# Fitting a helical minibinder to purine-nucleoside phosphorylase

This site on a bacterial purine-nucleoside phosphorylase mixes nonpolar side chains with charged and polar groups, spread over helices, loops and a strand. Covering nonpolar surface is generally favorable, but stripping water from a polar group costs energy unless it finds a new partner. An 81-residue helical minibinder has to balance the two while keeping its own fold.

Target sequence: MKVISACLIGCECRYDQKSCLDQELEQLLREGKAIPVCPEQLGGLPTPRPPAEIIGGTGEDVLDGKARIIDDTGRDVTEEFLMGANQALKLAKTVGATSAILKENSPSCGSSFVYDGSFSGKKVPGVGLTAALFRRNGIEVTSEAKTSNE

Starting binder: GKEPYEGQLEAMEELLREGEYFLLDKMVRQFYDLVKEDKEFYKEYLDKTDEELELIISKMEMFLNNGDLDAFKEFIKLVRN

Co-folded model of the target and the binder:
Amino acid sequence: MKVISACLIGCECRYDQKSCLDQELEQLLREGKAIPVCPEQLGGLPTPRPPAEIIGGTGEDVLDGKARIIDDTGRDVTEEFLMGANQALKLAKTVGATSAILKENSPSCGSSFVYDGSFSGKKVPGVGLTAALFRRNGIEVTSEAKTSNE
Amino acid sequence: GKEPYEGQLEAMEELLREGEYFLLDKMVRQFYDLVKEDKEFYKEYLDKTDEELELIISKMEMFLNNGDLDAFKEFIKLVRN
Repeated sequence: MKVISACLIGCECRYDQKSCLDQELEQLLREGKAIPVCPEQLGGLPTPRPPAEIIGGTGEDVLDGKARIIDDTGRDVTEEFLMGANQALKLAKTVGATSAILKENSPSCGSSFVYDGSFSGKKVPGVGLTAALFRRNGIEVTSEAKTSNE
Repeated sequence: GKEPYEGQLEAMEELLREGEYFLLDKMVRQFYDLVKEDKEFYKEYLDKTDEELELIISKMEMFLNNGDLDAFKEFIKLVRN
């Protein structure tokens, strides 16, 4: 069983044509091998919601209390993101998931890159909050970008 | 046989048994949003007619809006039918 980011299957992601990744994720759903999860929704954030970025570090730093998550209206949403990450972990454990495919660059889900907090589209190496929490708990995390890089 | 959606339903039922009502609400909300965004995919995924899918949606709405646990149980039953 895998957890997959809900936005990879169309919740917030606009698509005009399906990619090979979208078809792979849909096939996992059809085979009953995946559960979609949106950590931000699980933390009580609305859909739609203002974009958010990590300020002062990456997801590891948020777990360690060294960084915050701020949305583009200036609101601190760190507590909602922390709740969402912990609820996503609870769900992953409930379904026996040992791996996850999460959305790259997301402040919650990024597995290799996150936005740098400038709200300018600029990325830095690092992991999102949920991805960091999952890895600390022995859940393997990949992204839609990494399925094409090997 | 095991239907492709069964893992999600079993997870929801386990959350109910554990008394994890807050997380159950959010998991049902997430599924509801996915269904509303792409009814044609979820009609096929759940193997339902338009009418059956709308009834399933209605039961999710009753649970999400009112905390109606009987509606949640009916939602599960309708998906499995």

All structures and binding outcomes here are computed predictions, and none comes from an experiment. Each candidate is made from, and compared with, the best design so far, called the incumbent. Mutations always refer to the binder.

## 1. L23K and R29P

This pair is predicted to impair binding, so the starting design remains the incumbent. Binder L23, on helix 2, rests against target Q87 and K90, while binder R29 has no steady partner. The candidate cannot be placed reliably on the target. Lysine puts a charge near target K90 and proline tends to disrupt helices, so either could be responsible.

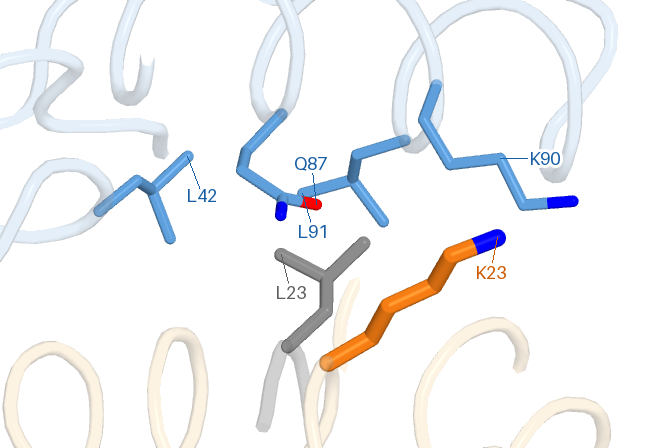
L23K laid onto the incumbent's pose, with the old side chain gray, the new one orange, and target L42, Q87, K90 and L91 blue. In every panel, a dashed line is a polar contact in that particular model; the text goes by what most predictions agree on, which may be fewer bonds.

## 2. A11Y and F41W

With A11Y and F41W, the candidate is expected to be a weaker binder and is set aside. Binder A11 only grazes target T94 and V95, and binder F41 lies against target E26, L29 and R30. Both replacements are larger, so crowding is plausible, though there is no dependable pose to confirm it.

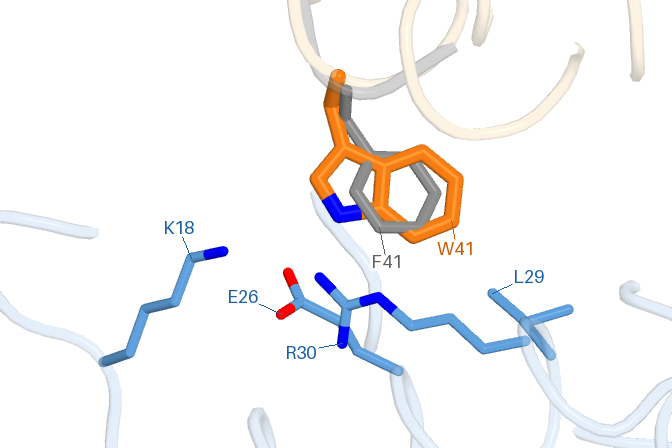
F41W overlaid on the incumbent's pose beside target K18, E26, L29 and R30.

## 3. Q8I and K26Y

Together, Q8I and K26Y are predicted to improve binding greatly, and both carry forward. Binder K26 touches target L42. Its replacement Y26 keeps that contact, reaches target L91 and hydrogen-bonds to the target backbone at P36 and C38. Tyrosine seems suited to this spot because its ring can cover leucines while its hydroxyl meets polar backbone groups.

On helix 1, position 8 trades target I35 and P36 for M1 and G32. The whole pose shifts, bringing binder A11 against target T94 and V95, and binder L15 against T94. Binder P4 leaves target R30, and binder Q30 loses target V37 and its bond to C38. With so much moving, neither mutation can take sole credit.

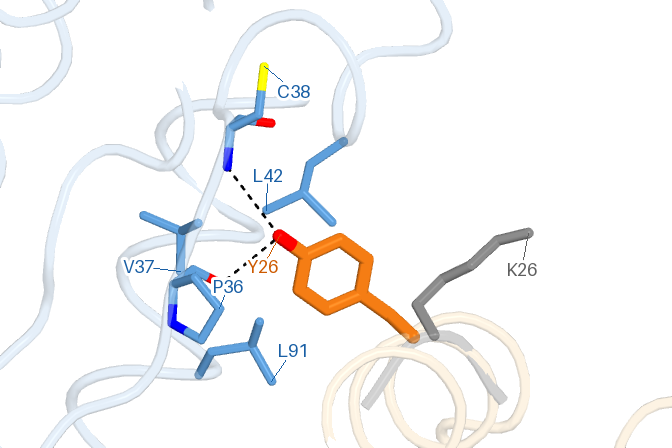
K26Y with the old binder laid onto the new pose, near target P36, V37, C38, L42 and L91.

## 4. Y26L and L34V

A much weaker binder is expected from Y26L with L34V, and the incumbent stays. No reliable pose emerges. Leucine might still cover target L42 and L91, but its side chain cannot reproduce tyrosine's hydrogen bonds to P36 and C38. Binder L34 only brushes target L29, which makes position 26 the likelier cause, although the pair does not isolate it.

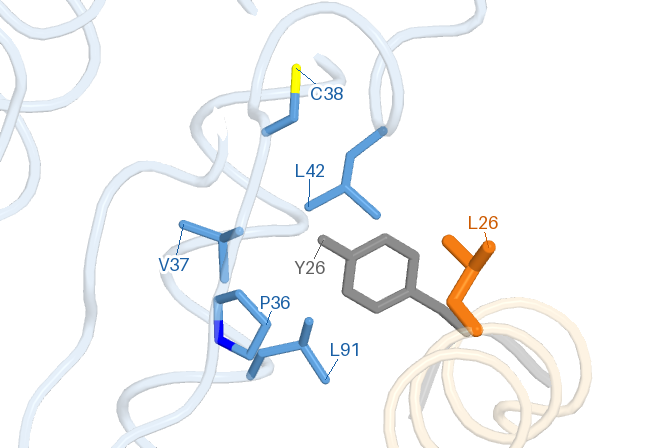
Y26L superimposed on the incumbent's pose among target P36, V37, C38, L42 and L91.

## 5. E20R and L23I

These mutations are predicted to impair binding severely, and neither is kept. In the incumbent, loop residue E20 touches target K90, and binder L23 fits against target Q87, K90 and L91. The candidate's placement is uncertain, so the reasons are inferred: arginine may repel K90, and isoleucine, which branches closer to the backbone, may fit poorly where leucine sits.

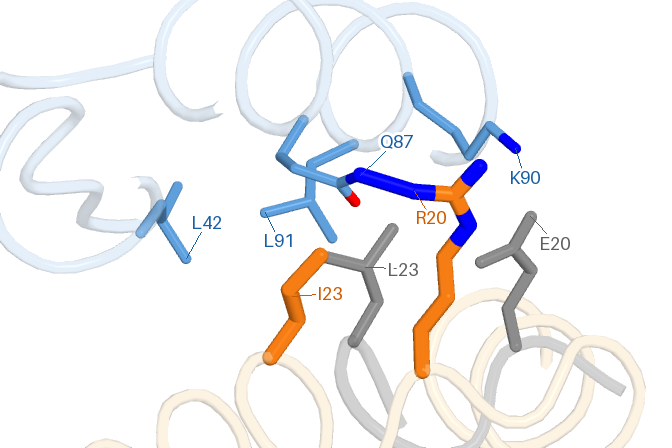
L23I and E20R with target L42, Q87, K90 and L91.

## 6. E20Q and Q30V

Predicted binding is about the same with E20Q and Q30V, so the incumbent holds. Position 20 still touches target K90, and position 30 still touches target P36. Binder Y5 picks up target R30, while binder M27 exchanges target I35 for V95. The negative charge at position 20 appears dispensable, at least in this pairing.

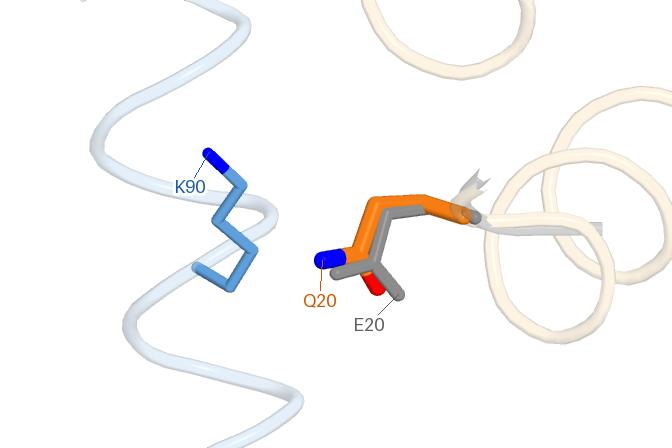
E20Q beside target K90.

## 7. G7R and Q30N

The candidate carrying G7R and Q30N is expected to be a stronger binder and becomes the incumbent. Binder G7 has no steady contact, whereas R7 reaches target M1. Binder N30 keeps glutamine's contact with target P36 and adds a hydrogen bond to its backbone, perhaps because the shorter side chain positions the amide better. Binder P4 also gains target G32, and binder Y26 gains target V37. Either mutation, or both, may supply the benefit.

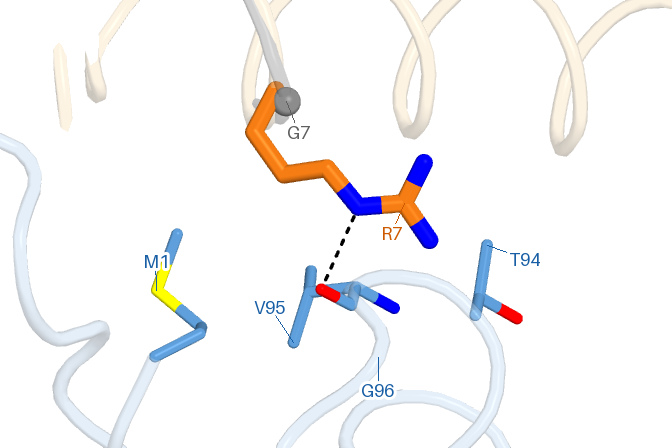
G7R with target M1, T94, V95 and G96.

## 8. L23R and Y26Q

Combining L23R with Y26Q is predicted to impair binding sharply, and both are dropped. The candidate has no trustworthy pose. Arginine brings positive charge to where binder L23 meets target Q87 and K90. Glutamine can form hydrogen bonds, but it lacks the ring that binder Y26 lays against target V37, L42 and L91. Both changes probably give up useful nonpolar packing.

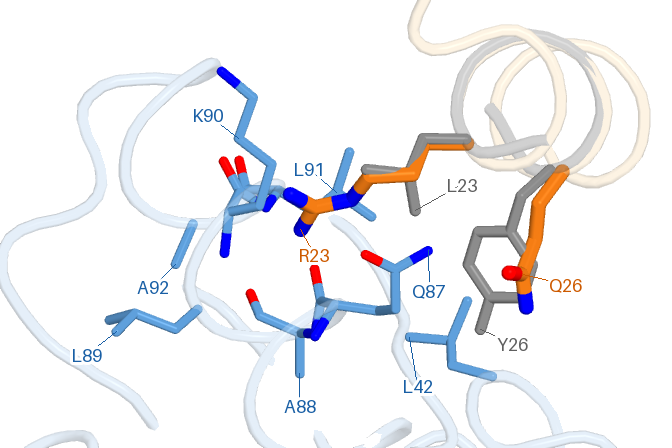
Y26Q and L23R laid onto the incumbent's pose, with target L42 and the stretch from Q87 to A92.

## 9. L23Q and Y45F

This candidate is expected to be a far weaker binder and is not kept. Position 23 moves from target Q87 and K90 to L42 and L91, a possibly costly setting for a polar amide. Binder F45 still touches target E31 but, lacking the hydroxyl, loses the hydrogen bond to its backbone.

Binder P4, R7 and A11 also lose target K33, M1 and V95, respectively. New contacts from binder E14, L15 and Y26 to target T94, L91 and A6 apparently do not compensate.

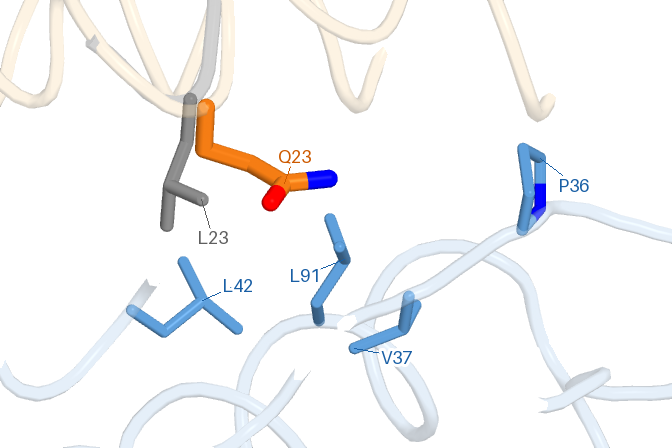
L23Q with the old binder overlaid on the new pose, beside target P36, V37, L42 and L91.

## 10. I8S and A11K

I8S with A11K is predicted to impair binding heavily, leaving the incumbent in place. Binder I8 covers target M1, G32 and I35, and binder A11 sits against target T94 and V95. The new contacts cannot be established, but serine offers much less nonpolar surface, and lysine puts a long, charged chain where a methyl group fits.

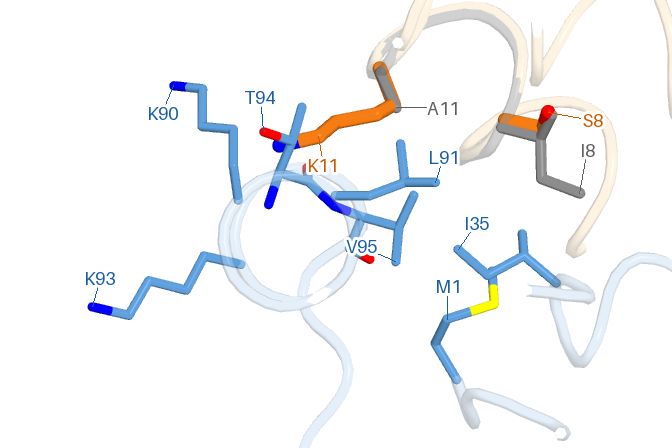
I8S and A11K superimposed on the incumbent's pose, near target M1, I35, K90, L91, T94 and V95.

## 11. I8Q and A11V

With I8Q and A11V, the design is expected to be a much weaker binder, so neither carries forward. Binder Q8 keeps target G32 and I35, loses M1, and hydrogen-bonds to the backbone of G32 and A34. Binder V11 retains alanine's partners, target T94 and V95. Elsewhere, binder R7 gains a bond to the backbone of T94, and binder L23 loses target Q87.

Extra hydrogen bonds are no guarantee of a gain, since they replace bonds to water. Burying the amide may cost more than it returns, or valine may be too bulky.

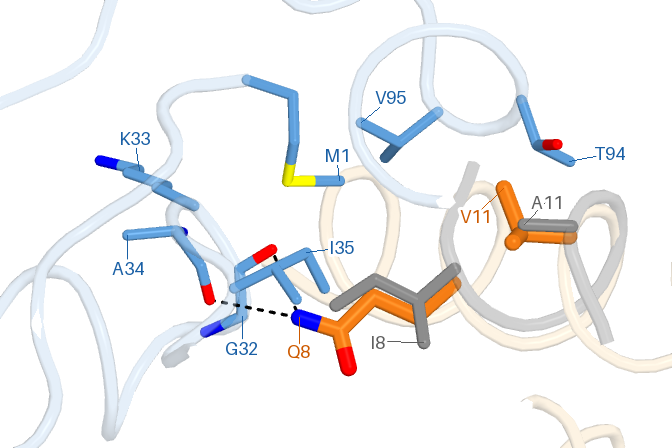
I8Q and A11V with target M1, G32 through I35, T94 and V95.

## 12. R7I and F22H

R7I and F22H leave predicted binding essentially unchanged, and the incumbent remains. Binder I7 keeps arginine's contact with target M1 and adds V95. Binder H22 gives up phenylalanine's contact with target L42, and binder E20 loses target K90. The gains and losses may cancel, or these contacts may simply matter little.

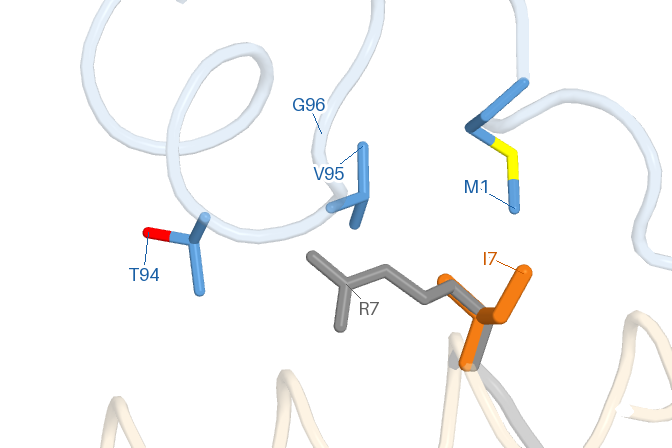
R7I beside target M1, T94, V95 and G96.

## 13. A11G and Y45R

This pair is predicted to improve binding, and both mutations enter the incumbent. Binder G11 only skims target T94, where alanine meets both T94 and V95. Binder R45 stays against target E31 but loses tyrosine's bond to its backbone. Binder M27 gains target V95, while binder P4, E14 and E20 lose target K33, T94 and K90, respectively.

These contacts do not readily explain the gain. A positive charge near target E31 could help, although no salt bridge is modelled.

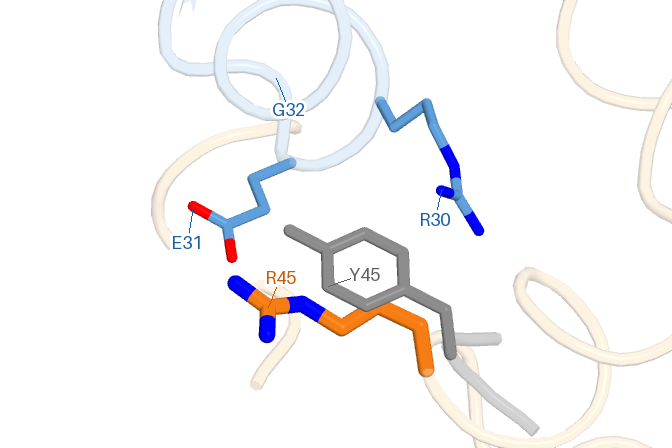
Y45R with target R30, E31 and G32.

## 14. E18Y and L23Y

A far weaker binder is expected from E18Y plus L23Y, and the incumbent stands. The first mutation removes binder E18's salt bridge to target K90. The second puts a large ring where leucine fits against target Q87, K90 and L91. Lost charge pairing and crowding are both plausible, but the candidate has no settled pose to inspect.

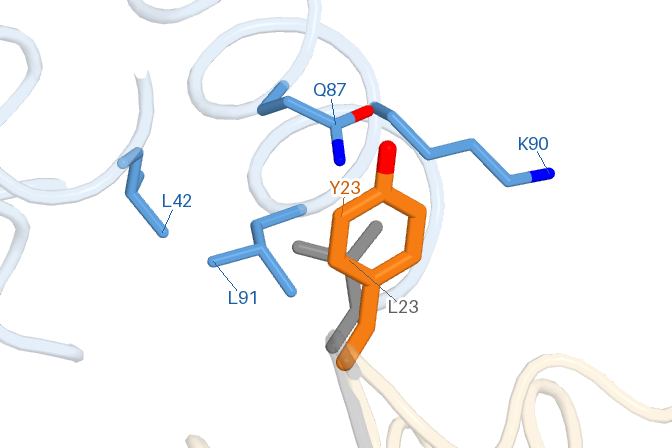
L23Y laid onto the incumbent's pose near target L42, Q87, K90 and L91.

## 15. P4Y and E20D

The candidate with P4Y and E20D is expected to bind about as well as the incumbent and does not replace it. Binder P4 rests on target G32, whereas Y4 only grazes E31 and G32. Binder D20 turns a marginal contact with target K90 into a salt bridge, while binder M27 loses target V95. Salt bridges near solvent often contribute little, and any gain here may be offset by lost packing.

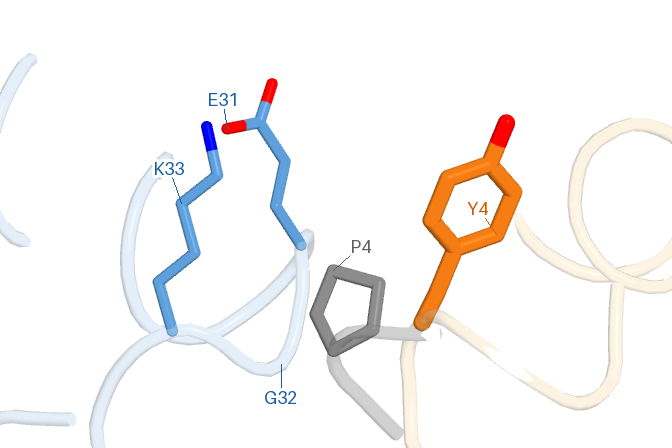
P4Y beside target E31, G32 and K33.

## 16. Y26H and R45E

Little change in binding is predicted for Y26H with R45E, so the incumbent is retained. Binder H26 keeps target L42 and L91, loses V37, and bonds to the backbone of P36, where the incumbent's tyrosine bonds to C38. Binder E45 loses arginine's contact with target E31. Binder N30 also loses its bond to P36, and binder M27 trades target V95 for I35. Histidine seems able to stand in for tyrosine because it too combines a flat ring with a hydrogen-bonding group.

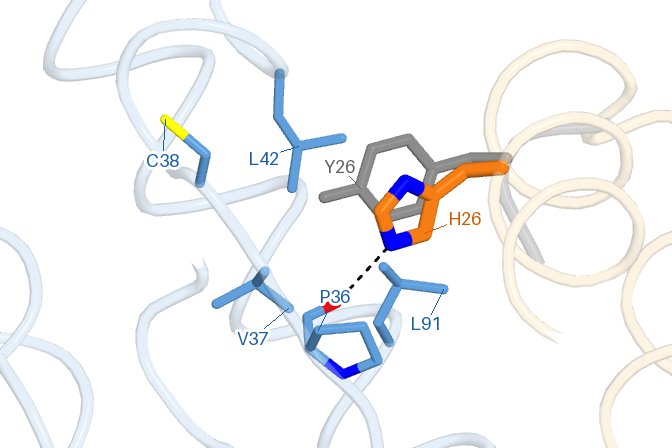
Y26H among target P36, V37, C38, L42 and L91.

## What this target wants from a binder

The best design overall is candidate 13, which carries G7R, Q8I, A11G, K26Y, Q30N and Y45R. It is expected to be a much stronger binder than the starting design, and its interface is modelled with confidence.

Final binder: GKEPYERILEGMEELLREGEYFLLDYMVRNFYDLVKEDKEFYKERLDKTDEELELIISKMEMFLNNGDLDAFKEFIKLVRN

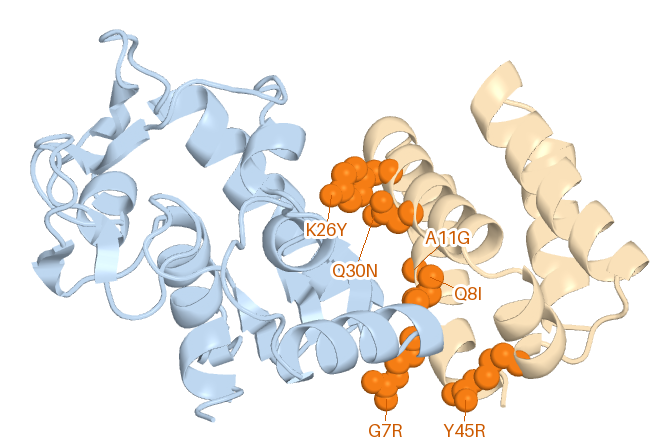
The whole final complex, with the target pale blue, the binder pale orange and the side chains that differ from the start as orange spheres.

Because the mutations come in pairs, preferences at single positions are inferences. On binder helix 2, the predictions favor a ring that can hydrogen-bond at position 26, tyrosine or histidine, covering target L42 and L91 while reaching the backbone at P36 or C38. They also favor leucine at position 23, against target Q87, K90 and L91. Candidates with lysine, arginine, glutamine, isoleucine or tyrosine there are all expected to be weaker binders. Nearby, binder M27 adds nonpolar packing, and the short amide of N30 meets the backbone of target P36.

On helix 1, the predictions favor nonpolar isoleucine at position 8, a side chain that reaches target M1 at position 7, glycine or alanine at position 11, and glutamate at position 18 to pair with target K90. Binder Y5, D38, F41 and Y42 surround target R30 in the final model, though their importance is largely untested. Positions 4, 20, 22 and 45 look more tolerant, since each changes in a candidate with about the same predicted binding.

The predictions argue against replacing binder L23, removing the ring at position 26, or combining a polar residue at position 8 with added bulk at position 11. Proline within helix 2 and extra positive charge facing target K90 also appear only in candidates predicted to bind less well.